# Shaping a minibinder against a MutT-like protein

The target is a MutT-like protein from Intrasporangiaceae, and the binder is a helical minibinder of 63 residues.

Target sequence: MSPARARTSAGILPIHVGADGVVRVLIGHMGGPLWARKDERAWSIIKGEFDPETESPRQAAEREWAEETGLPVPQGDWFEMGTVKQSGGKVVHAFAVLVTEPFDVPAGAGNTVTTQWPPRSGTSITFPEIDRTQWCTLQEAGPRVVAAQEAFLERLELPQ

Starting design: DFFEELFENYSEEERVEILREYFKREMGFTDEDLEVFEIFIKELVKLGYEEFLEAFEKLIDFR

Co-folded model of the target and the binder:
Amino acid sequence: MSPARARTSAGILPIHVGADGVVRVLIGHMGGPLWARKDERAWSIIKGEFDPETESPRQAAEREWAEETGLPVPQGDWFEMGTVKQSGGKVVHAFAVLVTEPFDVPAGAGNTVTTQWPPRSGTSITFPEIDRTQWCTLQEAGPRVVAAQEAFLERLELPQ
Amino acid sequence: DFFEELFENYSEEERVEILREYFKREMGFTDEDLEVFEIFIKELVKLGYEEFLEAFEKLIDFR
Repeated sequence: MSPARARTSAGILPIHVGADGVVRVLIGHMGGPLWARKDERAWSIIKGEFDPETESPRQAAEREWAEETGLPVPQGDWFEMGTVKQSGGKVVHAFAVLVTEPFDVPAGAGNTVTTQWPPRSGTSITFPEIDRTQWCTLQEAGPRVVAAQEAFLERLELPQ
Repeated sequence: DFFEELFENYSEEERVEILREYFKREMGFTDEDLEVFEIFIKELVKLGYEEFLEAFEKLIDFR
């Protein structure tokens, strides 16, 4: 699992159109001490890595959704958002799901990271991979998500 | 590999500066963000390449 090369991940991007006509998406804030106070470029679609030899991107997106949120896969109309390439050559697949009502992700439902920090200190820290989620307008989400993922938001604005 | 070249070809002090530029350009960090990260960056550059990759993945590039 630790090759020094391109990796593939997949995720679900829930979308809601409110009564005000405003499009909102549900994204997660990256956890841990390095990200805790950063807002810009510190958010991501809810995603995770998978082995394309054993899972399709859709299967992986659904599995990772359950792992990170503890919720059933969102119900609604599904749309393939395609891929983006993040730094380090990581490829991200996204699937949008248009839901009829926004929902909350329970705190503490997802994966945690435990690591020794500082290095060689004998002290460990533990933090969630995603420390909170939020429904954001496209305008709010743009500066918040990992820069490569802006492409997913732009694709939502195009006729398809 | 950018990180492998970083550890093969540069001193610790050079690695700090290169990583600061990496965070600014590739990850959108401001100078204020980098003040918070400075202690982490200085610790990360002291590691061997494989230890660096593990720490980077867990703290910065998580899954």

The binder's third helix lays Phe37, Phe40 and Leu44 across a hydrophobic surface formed by the target's Pro33, Leu34 and Trp117. Nearby, binder Met27 and Phe29 rest on target Trp35. The fourth helix reaches target Thr115, Trp117 and Phe127 through Leu59, and the tail continues to target Met30. Salt bridges join binder Asp33, Glu51, Glu57 and Asp61 to target Lys38, Arg120, Arg7 and Lys90, respectively.

All structures and binding effects here are model predictions, and experiments might show something different. Each design adds mutations to the best design so far, the incumbent, and is compared with it. Mutations always refer to the binder.

## Design 1

With D33E, E43Y and L59I, the design ranks lower than the start. It has no reliable pose, so only the old contacts can guide us. Binder Asp33 pairs with target Lys38, while Glu43 and Leu59 both touch target Trp117. A bulky ring at 43 or an earlier branch at 59 might disturb that fit.

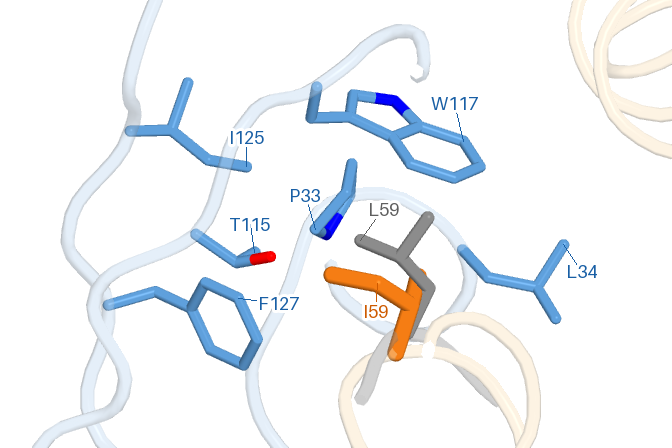
L59I near target Thr115, Trp117 and Phe127, with the old side chain gray, the new one orange and target residues blue, as in all the close-ups. Throughout, dashed lines are the polar contacts of just the one model drawn; some don't hold up in repeat predictions, and the text doesn't count them.

## Design 2

D1A, D33E and K58F make the modelled interaction much weaker, and the binder cannot be placed with confidence. In the incumbent, Asp1 has no lasting contact, but Lys58 lies along target Val113 and Thr115. A rigid ring may be a poor substitute for that flexible chain, although the three mutations cannot be separated.

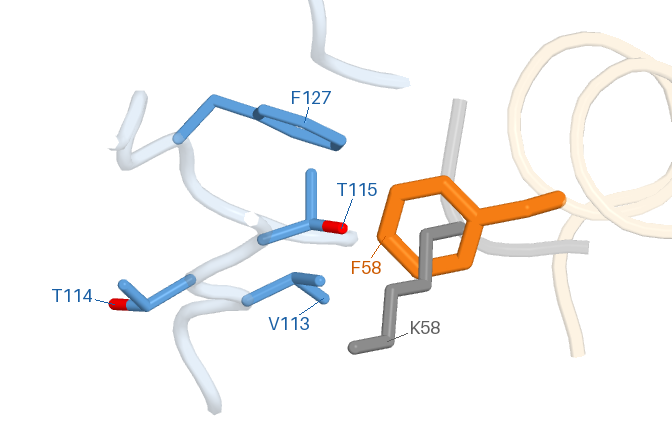
K58F beside target Val113, Thr114, Thr115 and Phe127.

## Design 3

Combining F29W, D33V and E43F ranks far lower, again without a dependable pose. Binder Phe29 and Asp33 share target Lys38, one by packing and the other by charge. Valine cannot form that salt bridge, and the larger rings at 29 and 43 may be hard to accommodate.

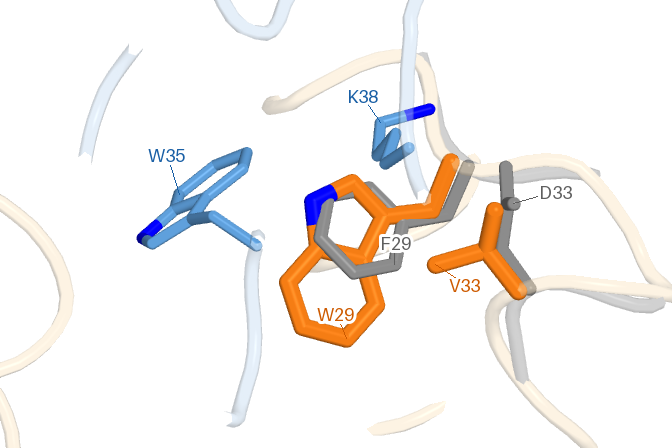
F29W and D33V near target Trp35 and Lys38, with the variant overlaid on the earlier pose.

## Design 4

The modelled interaction gets weaker with F29M, D33L and F62Y, and the pose is uncertain. Leucine removes the charge facing target Lys38, methionine replaces the ring against target Trp35, and tyrosine adds a hydroxyl to the side chain touching target Met30. Any of these could contribute. The starting design remains the incumbent.

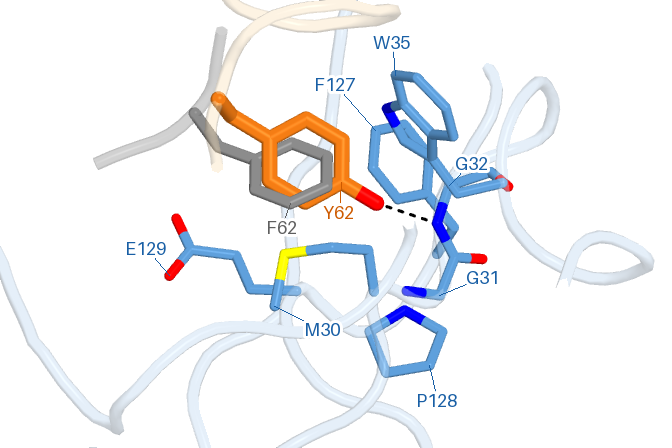
F62Y among target Met30, Trp35, Phe127 and Glu129.

## Design 5

V36E, L59T and R63I together rank higher. In the third helix, Val36 had no regular partner, whereas Glu36 forms a salt bridge with target Arg37. At the end of the tail, Arg63 only grazed target Lys47 and Glu49. Ile63 settles against target Met30, Ser44 and Glu129, and its backbone hydrogen-bonds to target Lys47 and Lys90.

The smaller Thr59 keeps target Trp117 but gives up Thr115 and Phe127. Binder Phe37 also reaches Trp117 as Glu43 and Leu44 leave it. The new charge pair and the anchored tail plausibly explain the gain, and all three mutations carry forward.

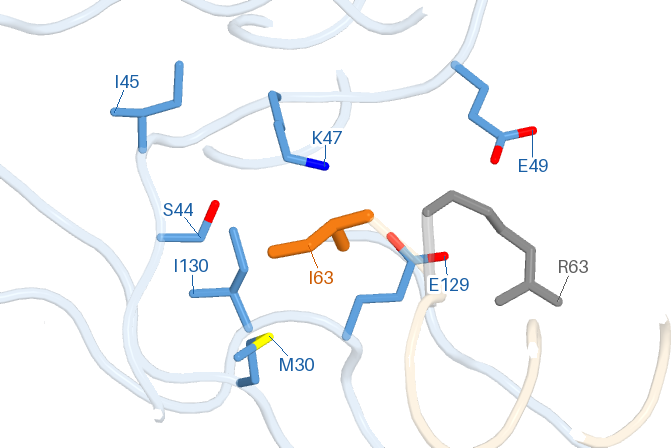
R63I among target Met30, Ser44, Lys47 and Glu129.

## Design 6

Adding Y22K, D33E and E36I gives a design that ranks lower. Lys22, in the second helix, adds hydrogen bonds to target Ser87, where tyrosine packed. However, Ile36 cannot pair with target Arg37, and Glu33 only brushes target Lys38. Losing these neighboring salt bridges probably outweighs the new bonds.

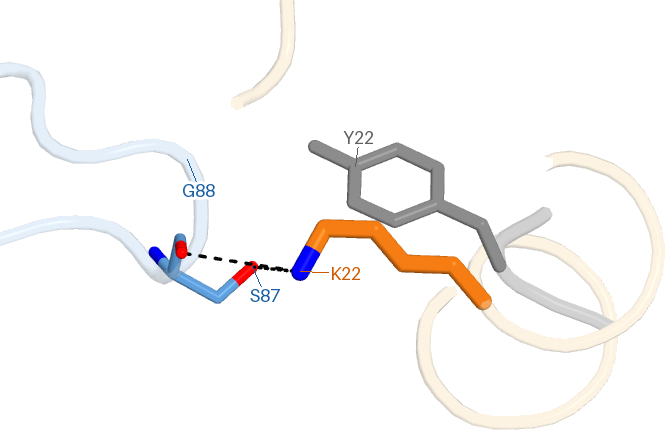
Y22K beside target Ser87 and Gly88.

## Design 7

E4M, D33E and F62M leave the ranking essentially unchanged. Met4 drops a salt bridge to target Arg5. Met62 retains target Met30, Gly31, Phe127 and Glu129 while losing Trp35 and Val113. This time Glu33 does pair with target Lys38, so the longer acid can serve in some settings. Design 5 stays the incumbent.

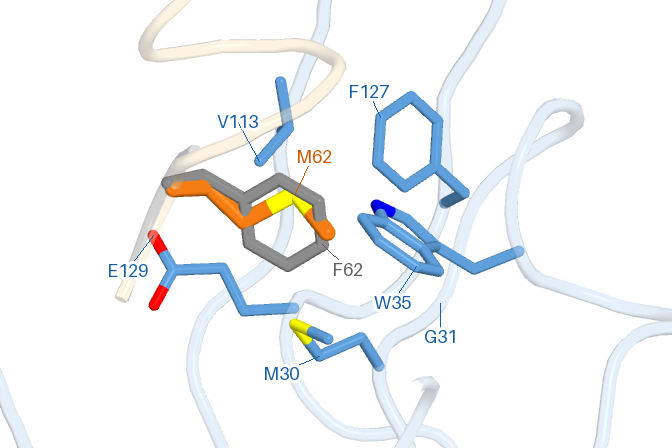
F62M with target Met30, Trp35, Phe127 and Glu129.

## Design 8

With D1A, E26M and T59R, the modelled interaction becomes much weaker and no trustworthy pose emerges. Methionine cannot reproduce the side-chain hydrogen bond from binder Glu26 to target Ser87. Arginine puts a long, charged chain where compact Thr59 meets target Trp117, which may crowd that hydrophobic surface.

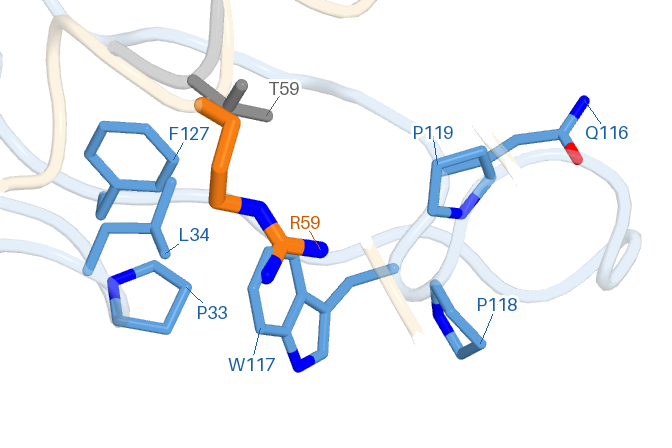
T59R near target Leu34, Trp117 and Phe127, with the variant superposed on the earlier pose.

## Design 9

M27L, L53M and I60V make the modelled interaction stronger. Leu27 sits on target Trp35 as methionine did, and position 53 stays away from the target. Val60, in the fourth helix, keeps its packing on target Leu34 and its backbone hydrogen bond to Trp35, but no longer packs against that tryptophan.

No new contact accounts for the gain, which might reflect a subtler change in fit or in the binder's own packing. This design becomes the incumbent.

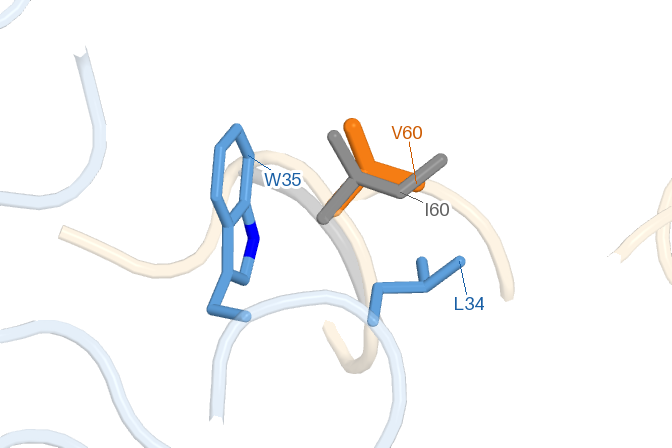
I60V against target Leu34 and Trp35.

## Design 10

The combination of L44K, E57Y and V60M ranks far lower and has no well-defined pose. Lysine brings a charge to where binder Leu44 meets target Pro119, and tyrosine removes the acid paired with target Arg7. Methionine lengthens the side chain at 60, where the short valine may fit better against target Leu34.

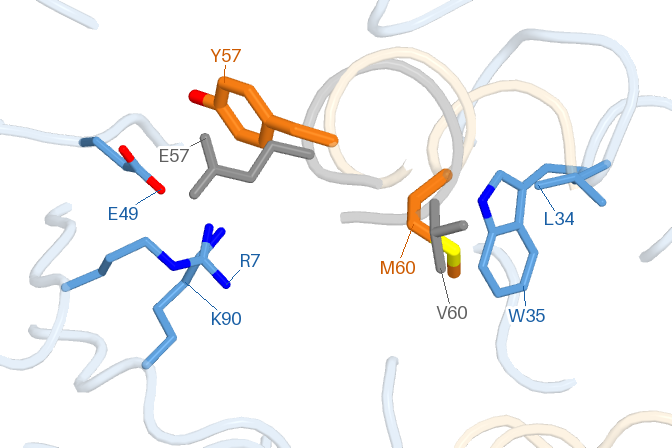
E57Y and V60M near target Arg7, Leu34 and Trp35, with the variant placed on the earlier pose.

## Design 11

Y22L, E26I and E43Q weaken the modelled interaction sharply, leaving the binder's placement in doubt. The first two strip polar groups from the second helix where it faces target Ser87, including the hydrogen-bonding Tyr22. Gln43 keeps glutamate's shape but lacks the charge that pairs with target Arg120. Which loss matters most is unresolved.

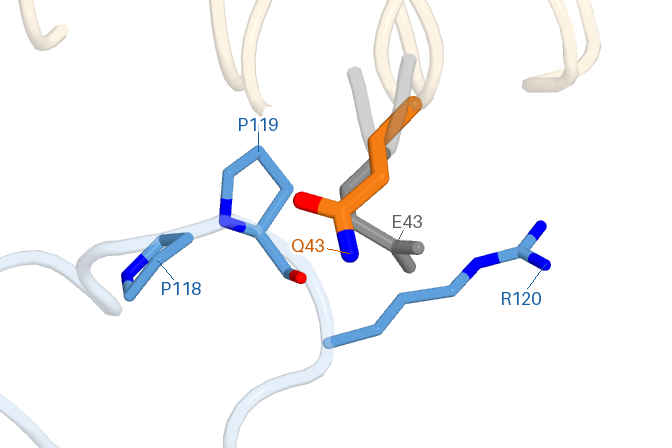
E43Q beside target Pro118, Pro119 and Arg120.

## Design 12

Next come Y22Q, L27E and G28Q, which rank far lower. Glu27 hydrogen-bonds to target Ser87 instead of covering target Trp35, and Gln22 nearly loses touch with Ser87. In the adjoining loop, Gln28 keeps the backbone bond to target Lys38 and adds contact with Arg41, but binder Phe29 leaves target Leu34. Polar contacts seem a poor exchange for this hydrophobic packing.

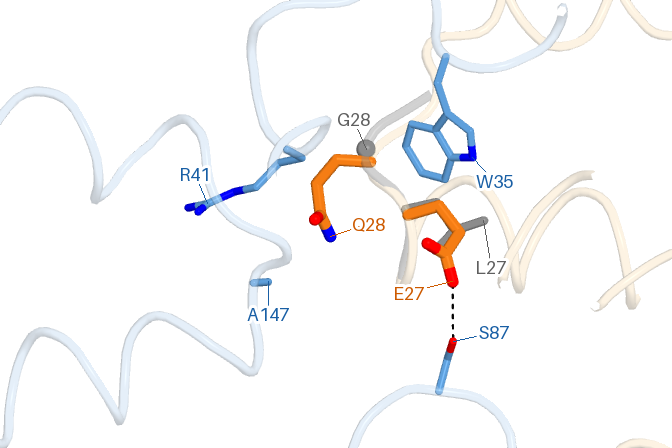
L27E and G28Q with target Trp35, Arg41 and Ser87.

## Design 13

A much weaker modelled interaction follows E26M, E36T and L47I. Met26 still touches target Ser87, and Ile47 still touches target Arg120, but the short, neutral Thr36 loses the salt bridge to target Arg37. Binder Ile39, Glu43 and Leu44 also lose their packing on target Pro118 and Pro119, suggesting that the third helix sits less snugly.

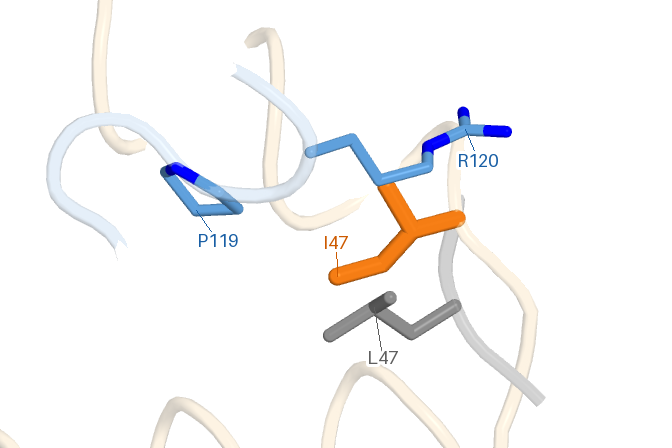
L47I next to target Pro119 and Arg120.

## Design 14

The design carrying E43L, K46E and I63R ranks lower. Glu46 removes a positive charge near target Arg120 but scarcely touches it, while Leu43 forfeits the salt bridge to that arginine. Returning to Arg63 undoes the tail's packing on target Met30, Ser44, Lys47 and Glu129, leaving a backbone bond to Lys47. This fits the idea that isoleucine helps anchor the tail.

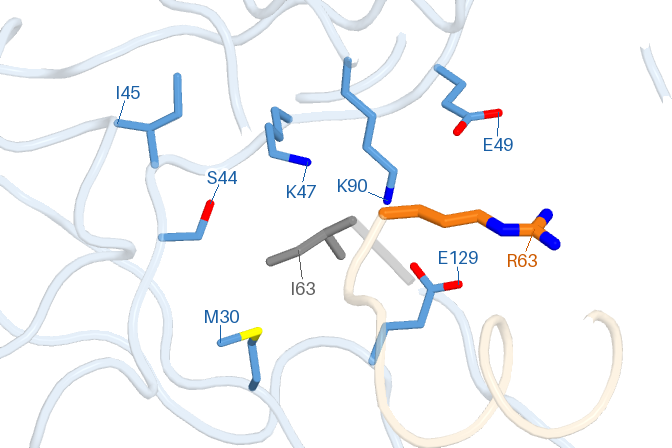
I63R among target Met30, Ser44, Lys47 and Glu129.

## Design 15

F37Y, I39Y and L44V, all in the third helix, rank far lower. Tyr37 gains a hydrogen bond to the backbone of target Pro33 but loses phenylalanine's contact with target Trp117. Tyr39 and Val44 keep their respective partners, target Pro118 and Pro119, while binder Phe29 slips off target Leu34. The added hydroxyl at 37 may pull the ring from a better hydrophobic position.

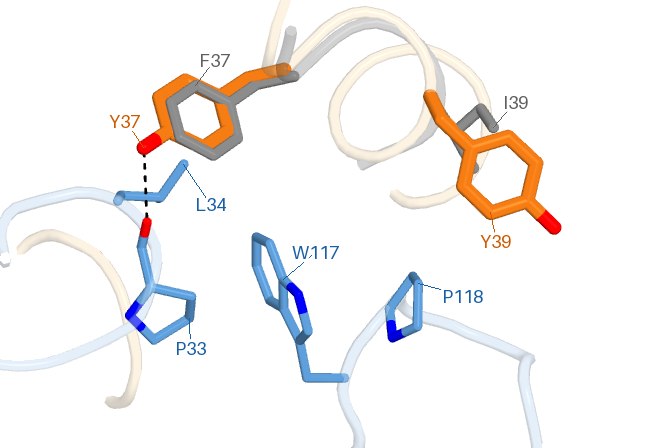
F37Y and I39Y with target Pro33, Leu34, Trp117 and Pro118.

## Design 16

With E4W, E36K and I63E, the modelled interaction gets weaker. Trp4 finds target Pro3, but Lys36 has the wrong charge for target Arg37 and makes no lasting contact. Glu63 leaves target Met30 and lies near the target's Glu64 and Glu129. Repulsion there and the lost salt bridge are both reasonable explanations. Design 9 remains the incumbent.

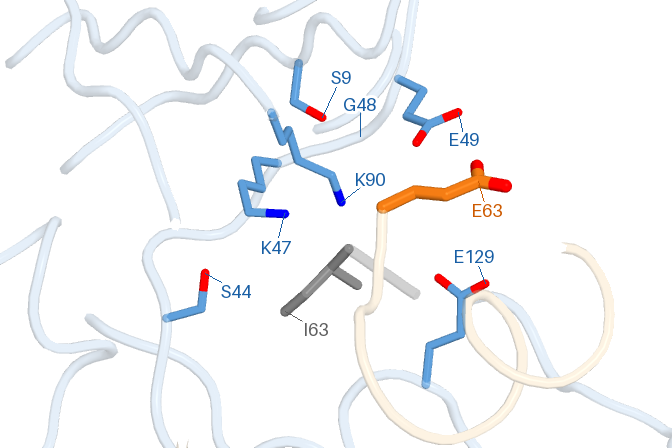
I63E near target Ser9, Lys47, Glu49 and Glu129.

## Design 17

F56Y, E57D and F62P produce a design that ranks higher. Position 56 makes no consistent target contact before or after. Asp57 preserves the salt bridge to target Arg7, though it lies near the like-charged target Glu49. Pro62 retains only target Met30 from phenylalanine's broad set of partners.

On either side of the proline, binder Asp61 exchanges its salt bridge with target Arg7 for a hydrogen bond to Gln86, and Ile63 reaches target Ile130 while losing its backbone bond to Lys90. Proline restricts the backbone and may hold the tail in a useful shape, though its effect is not isolated. All three mutations enter the incumbent.

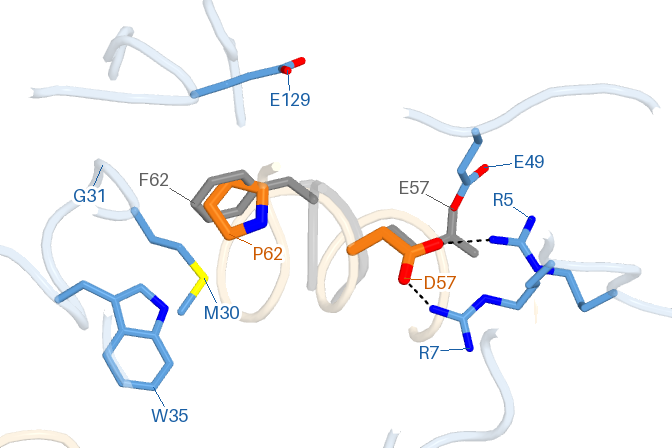
F62P and E57D with target Arg7, Met30, Trp35 and Glu49.

## Design 18

The ranking holds about level with I39D, E43T and A55V, so the incumbent stays. Asp39 leaves target Pro118, and Thr43 keeps target Pro119 but loses the salt bridge to Arg120. Meanwhile, Val55 picks up Pro119 and binder Glu51 pairs with Arg120. These exchanges may cancel, suggesting that this target loop can be engaged in several ways.

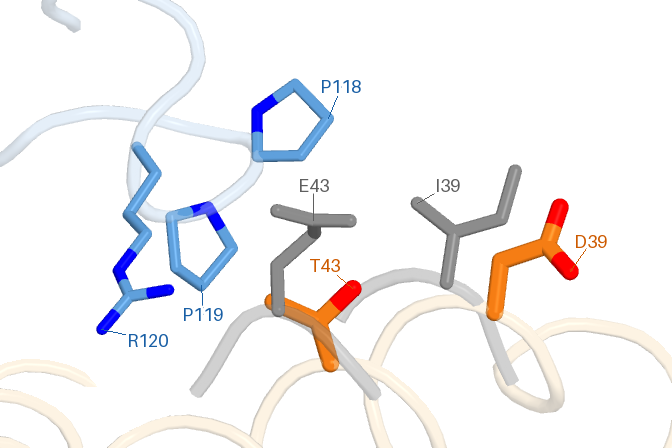
E43T and I39D beside target Pro118, Pro119 and Arg120.

## Design 19

D1Y, F37L and L47A give a much weaker modelled interaction. Tyr1 gains contact with target Ala4. Leu37 keeps target Leu34 and Trp117 but misses Pro33, and Ala47 hardly reaches target Arg120. In the tail, Asp61 loses its bond to target Gln86. Shrinking two hydrophobic side chains probably costs more than the new terminal contact supplies.

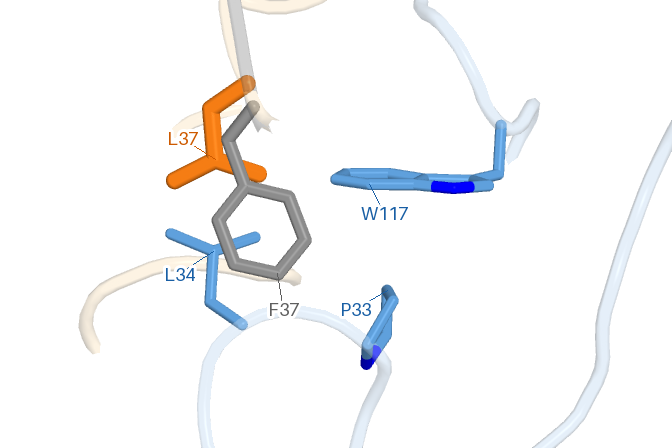
F37L against target Pro33, Leu34 and Trp117.

## The best design

Design 17 is the best overall. It ranks far higher than the start, and its interface is predicted with confidence. It carries M27L, V36E, L53M, F56Y, E57D, L59T, I60V, F62P and R63I.

Final sequence: DFFEELFENYSEEERVEILREYFKRELGFTDEDLEEFEIFIKELVKLGYEEFMEAYDKTVDPI

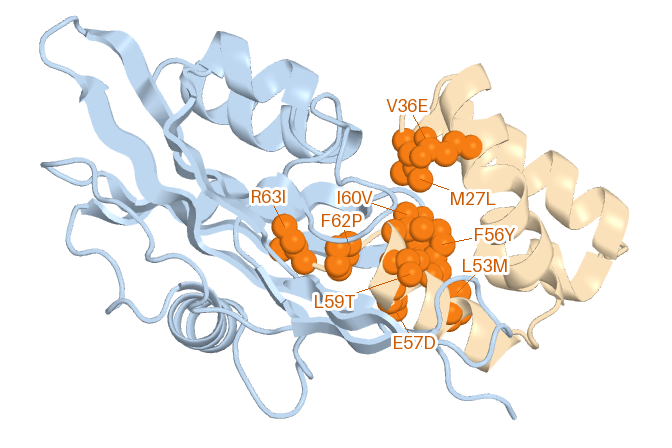
The whole final complex, with the target pale blue, the binder pale orange and the side chains that differ from the start as orange spheres.

## What this target wants

Because mutations always came in groups, preferences at single positions are inferences. The predictions favor hydrophobic cover for the target's Pro33, Leu34, Trp35 and Trp117, supplied by binder Leu27, Phe29, Phe37 and Phe40, with compact Thr59 and Val60 alongside. Phenylalanine at 37 spans Pro33, Leu34 and Trp117, which neither tyrosine nor leucine manages. Leucines at 44 and 47 extend the packing to target Pro119 and Arg120, and Tyr22 rests on target Ser87.

Around this core, the predictions favor acids facing the target's basic residues: binder 33 toward Lys38, 36 toward Arg37, 57 toward Arg7, and 61 toward Lys47 and Lys90. Every design that replaces Glu36 ranks lower. Target Arg120 appears less particular, accepting an acid from either 43 or 51. In the tail, the favored arrangement is Pro62 followed by a hydrophobic Ile63, both against target Met30.

The predictions argue against a charge at 27, 44 or 63, long side chains at 59 or 60, and trimming the hydrophobic residues at 37 and 47. They also discourage giving up core packing or the salt bridges at 33 and 36 for an extra hydrogen bond or a contact at the binder's N-terminus.